**Scientist:** The target is a Nudix hydrolase domain-containing protein from Halobacteria: MTSVDDLWYLSDGACQTAEQTYHDLRNRYTDFVEFMRHRNVPRNRFRDVATVAQNHGAPYGAHTLAYRSTGELLLVRHEGVDMWVLPGGEIDEGESLQEAALRELGEESGIEATIEGLGMLGRIEFYCDGNMAWGVLPVYEARAETVDIAVDDPDHEISEARWFDELPADTRDREEILEWRGQRFGGA

The starting design is an 88-residue minibinder: DDDDDEDRRRRRRILSNRRRARAFFYYLSLMYGDPENPFWVRGRRLLDEERFDELLELIEEHYSDEELEERFEDFIDYAYNSRKYRRR

Predicted starting complex, target first:
């Protein structure tokens, strides 16, 4: 039994789940912004990401485009990467992608919201030694039900959450988010 | 010389503050680390001693610029999933 044999089995399983997850999302939602990433990774990282993708299709978790009636968008400041990012995170055992997205939004910002659709959908491809696996990065549209922010992160990875009308230059995925906002709100 | 300027910007971005350098190296250790490999032992010591210039040199000797960029992009996507990177 070699690790090369393990990689193609993991690749096949991960791709099957990713395809089903992507198909289900496309059947349920329309008019979302799509984007793609690909990267080469070493064997251990490939095993980790392929295993997560095989479990639920979203190796980077699920996220939200949480907006308020003013049109402002919620971003959180991640001190580890030194950027503004969309709220989100890993899928816990037994959670749907939507449930994870809302849970993470609440944990990182204190905001309660209602999912209204899918705003963006990423496809992330991973390559190792001639093997490929992929997963999705779903980003749900969420209308804020509350507006008062409360960040409770004692380890300080998320140092701040804030409503933005104009997105900071150091916003992760800024171009995709702006494309979504233009489609959703007519060029705003 | 645009290539030299971009390389300097990339290094500054990775090590622009202590938390980012610590978080990125911890991420690399978690995902790719081998506690028996001297690279990871030396890297951890340099980070703990706040010897960031030497840590950058060590990382740059270990990875090509392209590999480092790929690792950093994966780190960004992984890190903003709310996963906490704990300090010692």
């Amino acid at each position: 039994m070699t690790s090369v044999d393990d990689l193609w089995y993991l690749s096949d399983g991960a791709c099957q789940t990713a395809e089903q997850t992507y198909h289900d999302l496309r059947n349920r939602y329309t008019d979302f912004v799509e984007f793609m990433r690909h990267r080469n990774v070493p064997r251990n990282r490939f095993r980790d990401v392929a295993t997560v993708a095989q479990n639920h299709g979203a190796p980077y978790g699920a996220h939200t485009l949480a907006y308020r009636s003013t049109g402002e968008l919620l971003l959180v400041r991640h001190e580890g990467v030194d950027m503004w990012v969309l709220p989100g995170g890993e899928i816990d055992e037994g959670e749907s992608l939507q449930e994870a997205a809302l849970r993470e939004l609440g944990e990182e910002s204190g905001i309660e919201a209602t999912i209204e659709g899918l705003g963006m959908l990423g496809r992330i491809e991973f390559y190792c030694d001639g093997n490929m696996a992929w997963g999705v990065l779903p980003v749900y549209e969420a209308r804020a039900e509350t507006v008062d922010i409360a960040v409770d992160d004692p380890d300080h990875e998320i140092s701040e959450a804030r409503w933005f009308d104009e997105l900071p230059a150091d916003t992760r995925d800024r171009e995709e988010i702006l494309e979504w906002r233009g489609q959703r709100f007519g060029g705003a | 010389d645009d290539d030299d300027d971009e390389d300097r910007r990339r290094r500054r971005r990775i090590l622009s503050n202590r938390r980012r350098a610590r978080a990125f190296f911890y991420y690399l250790s978690l995902m790719y680390g081998d506690p028996e490999n001297p690279f990871w032992v030396r890297g951890r010591r340099l980070l703990d001693e706040e010897r960031f210039d030497e840590l950058l040199e060590l990382i740059e000797e270990h990875y090509s610029d392209e590999e480092l960029e790929e690792r950093f992009e994966d780190f960004i996507d992984y890190a903003y999933n709310s996963r906490k990177y704990r300090r010692r």

How does it sit?

**Colleague:** Binder helix 5 lies against target Arg39, Arg45, Tyr60, Val81 and Arg172. Helix 2 reaches the target's Glu79 to Asp82 stretch, and helix 6 meets acidic loops. All structures and outcomes here are computed, and none is confirmed by experiment.

**Scientist:** The first binder replacement is p.Ala79Tyr, in helix 5, where alanine's backbone hydrogen-bonds to target His78. What happens?

**Colleague:** Predicted affinity holds steady. The pose shifts and tyrosine meets target His78, Gly80 and Glu157, but losses elsewhere may offset this. The starting design remains the running best.

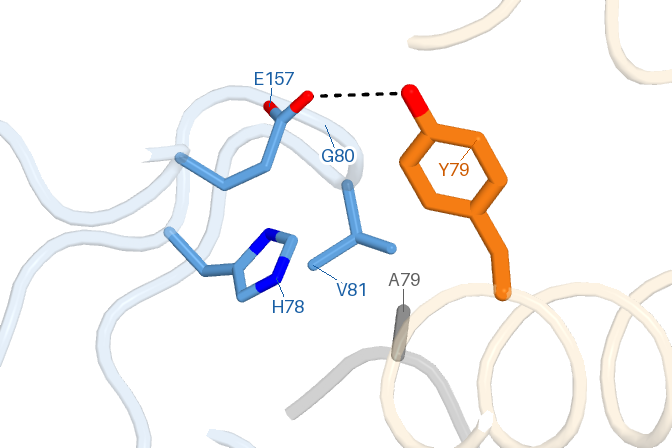
Replacement p.Ala79Tyr near target His78, Gly80 and Glu157, with the old side chain gray, the new orange and target residues blue. Here and below, any dashes link polar atoms that lie close in one sampled model; only those that persist from model to model count as bonds in the text.

**Scientist:** In the same helix, Glu70 hydrogen-bonds to target Asn40. What about p.Glu70Pro?

**Colleague:** It is predicted to be harmless, but isn't kept. Proline lets go of Asn40 as the pose shifts, and new hydrogen bonds elsewhere may compensate.

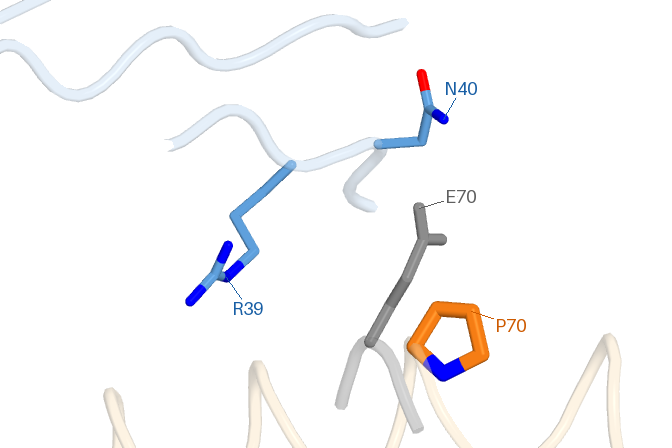
Replacement p.Glu70Pro near target Arg39 and Asn40.

**Scientist:** And p.Asp74Ala? This helix 5 aspartate forms salt bridges with target Arg39 and Arg45 and hydrogen-bonds to Tyr60.

**Colleague:** The prediction hardly changes, so aspartate stays. Alanine makes no lasting contact in the shifted pose, suggesting those bridges are dispensable.

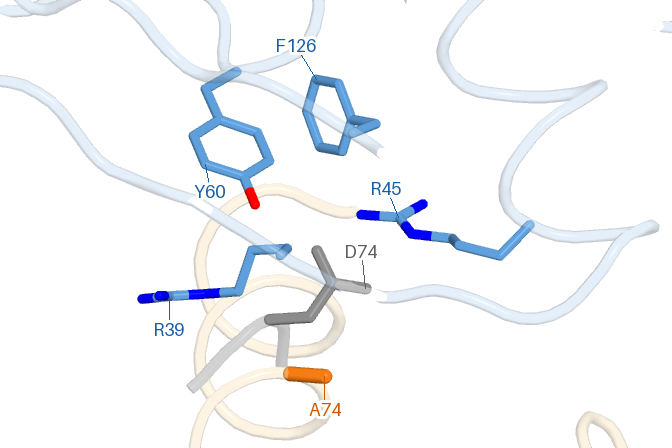
Replacement p.Asp74Ala near target Arg39, Arg45 and Tyr60.

**Scientist:** Its neighbor Phe75 rests against target Gly80 and Val81. How does p.Phe75Lys fare?

**Colleague:** Predicted affinity decreases, and the binder can't be placed reliably. A charge probably substitutes poorly for the nonpolar ring.

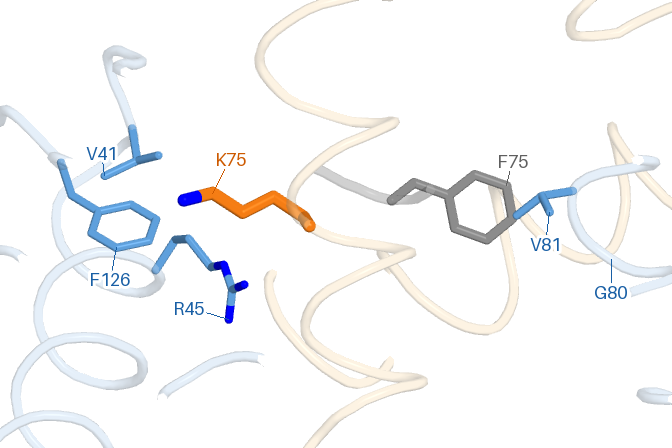
Replacement p.Phe75Lys, overlaid on the earlier pose, near target Gly80 and Val81.

**Scientist:** What of p.Arg10Glu, at a helix 1 position with no stable target contact?

**Colleague:** The charge reversal is predicted to be harmless, and isn't adopted. Glutamate doesn't engage the target either.

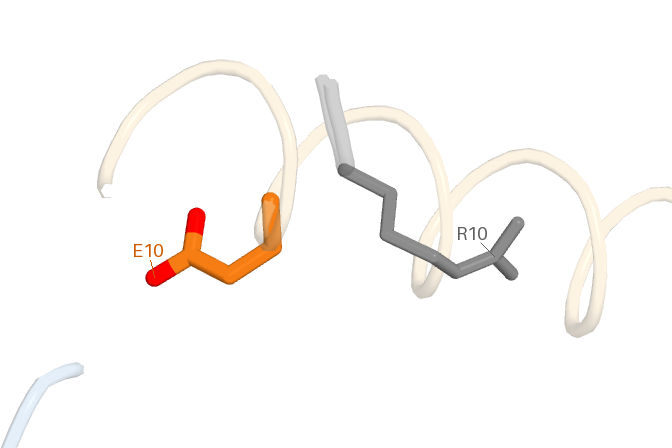
Replacement p.Arg10Glu, with the old binder overlaid on the new pose.

**Scientist:** In helix 5, Tyr80 presses against target His63, Val85 and Arg172. What does p.Tyr80Leu do?

**Colleague:** Predicted affinity increases greatly, making this the running best. The pose shifts, leucine settles against target His78 and Val85, and binder Ile14 reaches target Asp82. A smaller nonpolar side chain may fit this strand surface more easily.

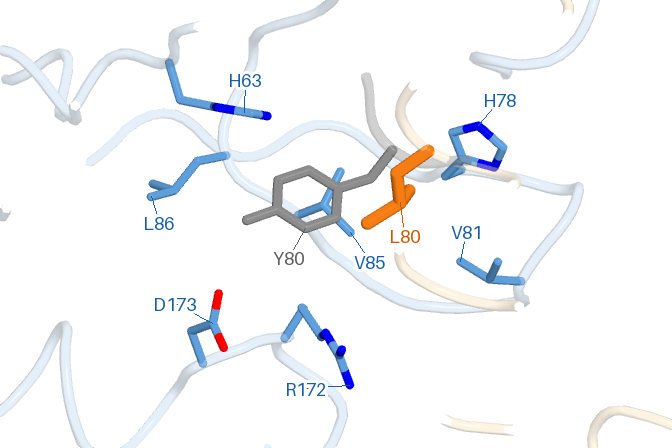
Replacement p.Tyr80Leu near target His63, His78, Val85 and Arg172.

**Scientist:** With Leu80 carried forward, consider p.Ile14Tyr/p.Met31Ile. Ile14, in helix 1, touches target Val81 and Asp82, while Met31, in helix 2, touches target Arg45.

**Colleague:** The pair is predicted to be harmful. Tyrosine meets target Val81 and Met83, and isoleucine meets Pro42 and Arg45. The shifted pose costs binder Arg20 its hydrogen bond to target Glu79 and brings it near target Arg77. Repulsion may contribute, but neither replacement can be blamed alone.

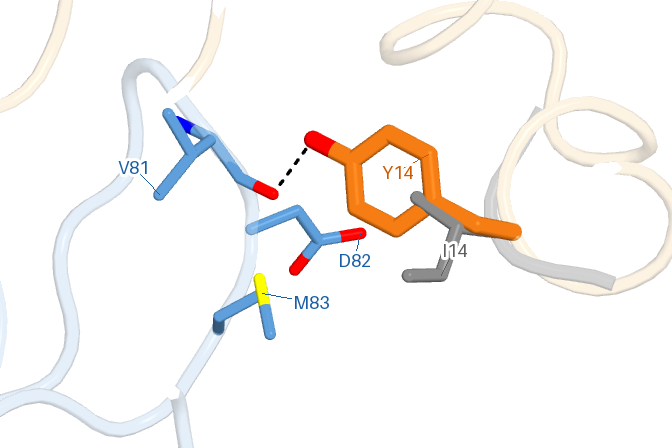
Replacement p.Ile14Tyr near target Val81, Asp82 and Met83, with the old binder overlaid on the new pose.

**Scientist:** In the running best, Arg83 of helix 6 has no steady partner. And p.Arg83Pro?

**Colleague:** Predicted affinity is much the same, so arginine remains. Proline only grazes target Glu90.

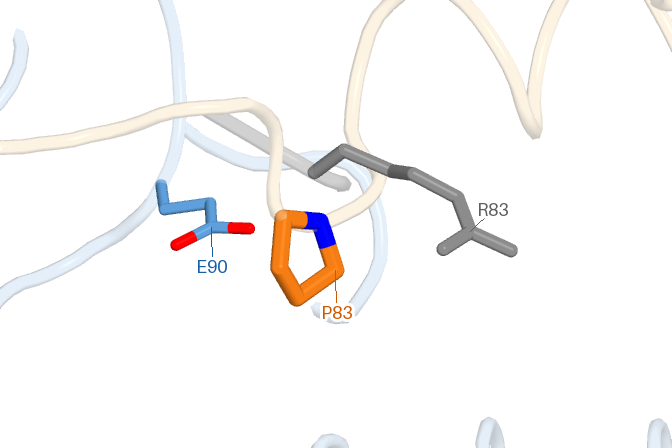
Replacement p.Arg83Pro near target Glu90.

**Scientist:** Arg20, in helix 2, hydrogen-bonds to the backbone of target Glu79, lies along Gly80 to Asp82, and forms a salt bridge with Asp82. What about p.Arg20Lys?

**Colleague:** Predicted affinity decreases sharply. Lysine keeps the backbone bond but loses target Val81 and Asp82. Arginine's broad guanidinium group probably spans this stretch in a way a single amine cannot.

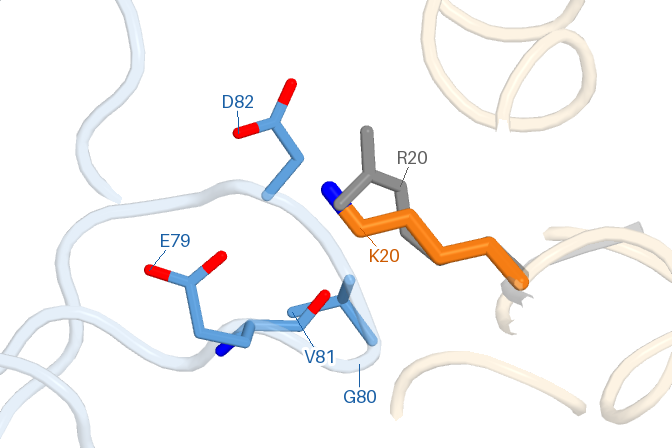
Replacement p.Arg20Lys near target Glu79, Gly80, Val81 and Asp82.

**Scientist:** Lys84, in helix 6, leans on target Asp155 and Glu157. How does p.Lys84Ala compare?

**Colleague:** It is predicted to be harmless, though it isn't retained. Alanine gives up both contacts, so they seem to contribute little.

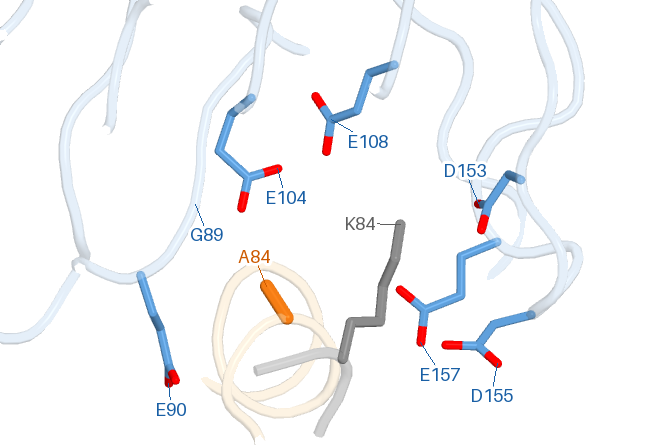
Replacement p.Lys84Ala near target Asp155 and Glu157.

**Scientist:** Binder Phe75 now just brushes target Gly80. What follows from p.Phe75Gln?

**Colleague:** This trial is predicted to be harmful. Glutamine finds no stable partner, and binder Asp74 loses its bridge to target Arg39. Those contacts explain little, but given the lysine result, the ring may support the binder's own packing.

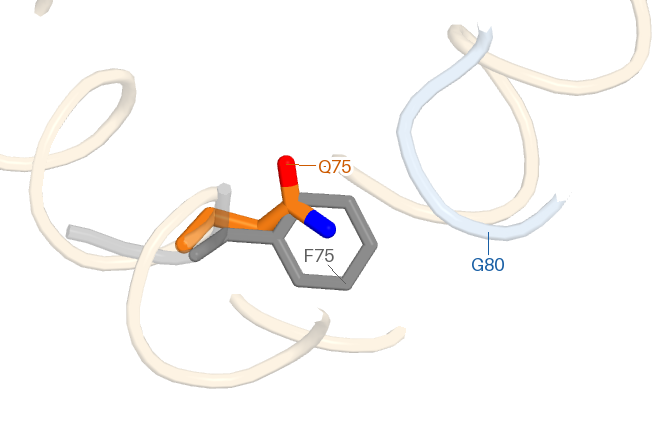
Replacement p.Phe75Gln near target Gly80.

**Scientist:** And p.Arg87Tyr? That helix 6 arginine pairs with target Glu107 but sits near target Arg103.

**Colleague:** Predicted affinity stays level, and the running best stands. Tyrosine makes no lasting contact, so losing an attraction and a repulsion may even out.

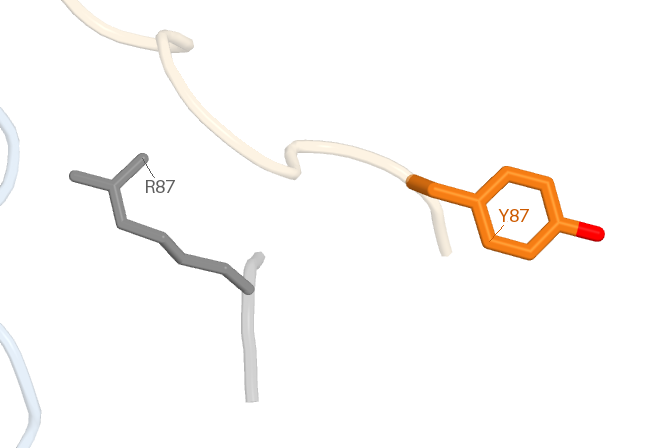
Replacement p.Arg87Tyr, with the old binder overlaid on the new pose.

**Scientist:** Take p.Arg13Lys/p.Asp77Ser. Arg13, in helix 1, pairs with target Asp82 near target Arg77. Asp77, in helix 5, bridges target Arg37, Arg39 and Arg172.

**Colleague:** Together they decrease predicted affinity. Lysine disengages, while serine hydrogen-bonds to target Arg39 and Arg172 and still touches Tyr60. Lost salt bridges are a likely cause, though the two effects can't be separated.

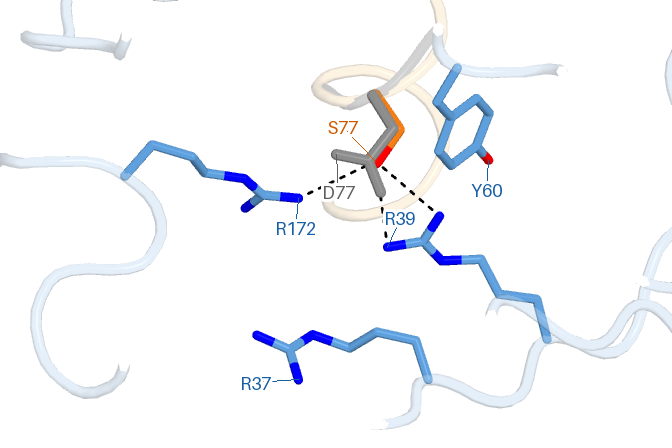
Replacement p.Asp77Ser near target Arg37, Arg39, Tyr60 and Arg172.

**Scientist:** What about p.Asp74Glu/p.Phe75Asn? The aspartate bridges target Arg39 and Arg45, and the ring skims target Gly80.

**Colleague:** That is predicted to be very harmful, and no dependable pose emerges. It fits the other polar replacements of Phe75, although glutamate may contribute.

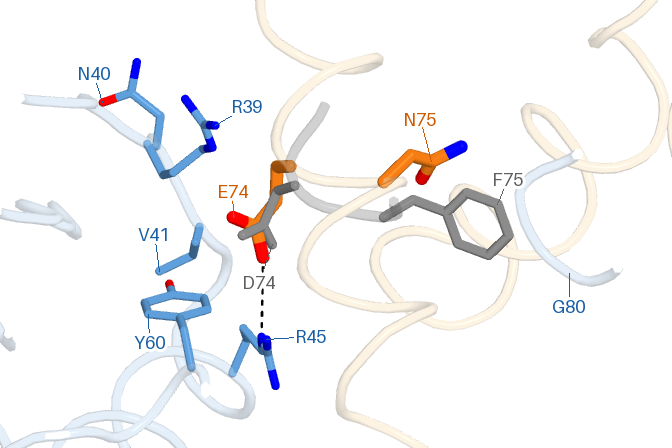
Replacements p.Asp74Glu/p.Phe75Asn near target Arg39, Arg45 and Gly80.

**Scientist:** Binder Ala79 now makes only glancing contact with target His78 and Val81. How does p.Ala79Val do?

**Colleague:** It is predicted to be helpful and joins the running best. Valine nestles against target Gly80 and Val81, and binder Leu80 also gains Val81. A compact branched group probably fills out this nonpolar patch, whereas the larger tyrosine brought no net gain in the starting design.

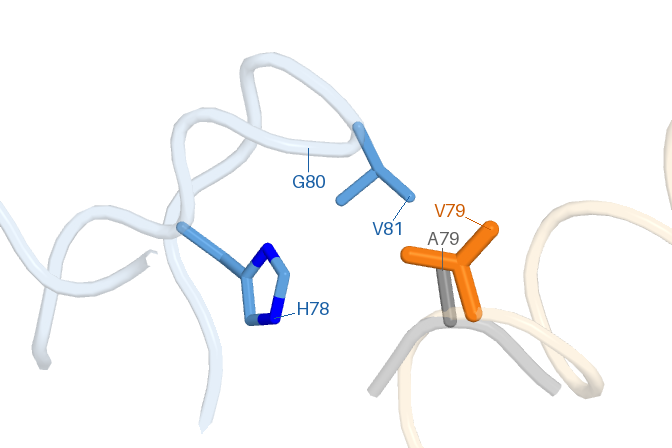
Replacement p.Ala79Val near target His78, Gly80 and Val81.

**Scientist:** On that design, Asn81 in helix 5 touches target Tyr60, and binder Lys84 has no steady contact. What does p.Asn81Tyr/p.Lys84Glu give?

**Colleague:** Predicted affinity increases, and both are kept. The pose shifts, tyrosine lies against target Tyr60 and His63, and binder Arg83 pairs with target Glu90. Glutamate sits near the like-charged target Asp48. Added aromatic packing is a plausible reason, but neither replacement is tested alone.

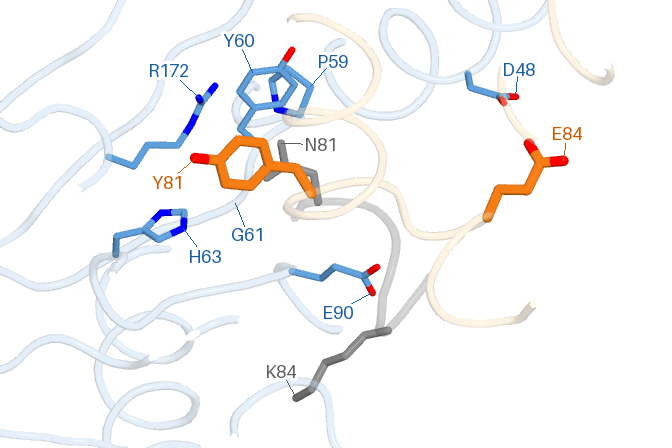
Replacements p.Asn81Tyr/p.Lys84Glu near target Asp48, Tyr60, His63 and Glu90.

**Scientist:** And p.Asn37Asp, at a binder loop position without stable target contact?

**Colleague:** The prediction is essentially unchanged, so asparagine stays. Aspartate finds no partner either.

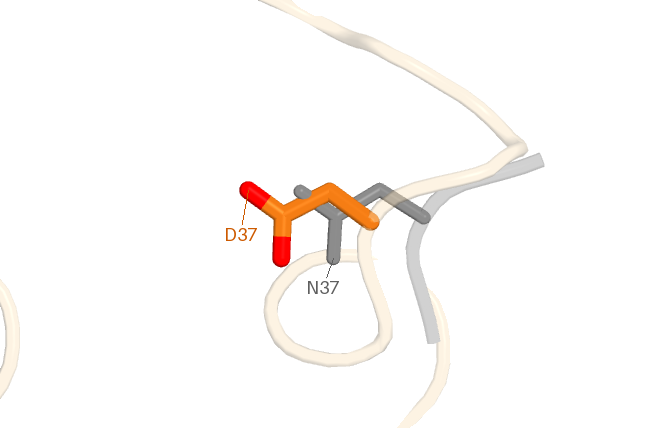
Replacement p.Asn37Asp in the binder.

**Scientist:** Which design comes out best overall?

**Colleague:** The one carrying p.Ala79Val/p.Tyr80Leu/p.Asn81Tyr/p.Lys84Glu, with a confidently modelled interface and predicted affinity far above the start: DDDDDEDRRRRRRILSNRRRARAFFYYLSLMYGDPENPFWVRGRRLLDEERFDELLELIEEHYSDEELEERFEDFIDYVLYSREYRRR

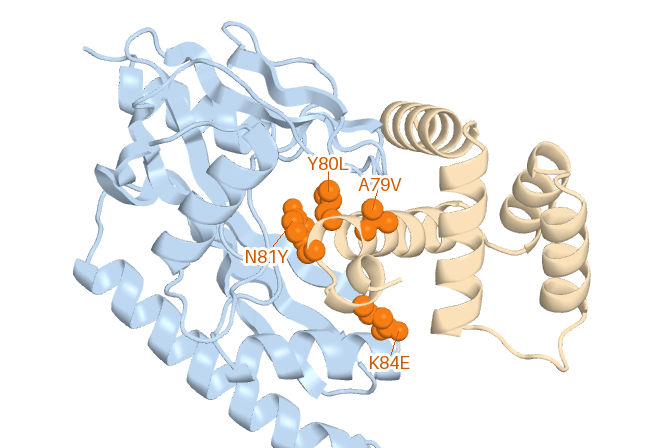
The final complex, with the target pale blue, the binder pale orange and the changed side chains as orange spheres.

**Scientist:** So what does this target want from a binder?

**Colleague:** The predictions favor compact nonpolar side chains at binder positions 79 and 80, valine and leucine, against target His78, Gly80, Val81 and Val85. They also favor arginine at 20, spanning target Glu79 to Asp82, and phenylalanine at 75. On evidence from paired replacements only, they lean toward aspartate at 77 among the target's arginines, arginine at 13 beside target Asp82, and tyrosine at 81 against target Tyr60 and His63, accompanied by glutamate at 84.

They disfavor lysine at 20, polar side chains at 75, and tyrosine at 14 combined with isoleucine at 31. Binder positions 10, 37, 70, 74, 83, 84 and 87 each tolerate the single replacement tried, so a modelled contact, even a salt bridge, need not be essential.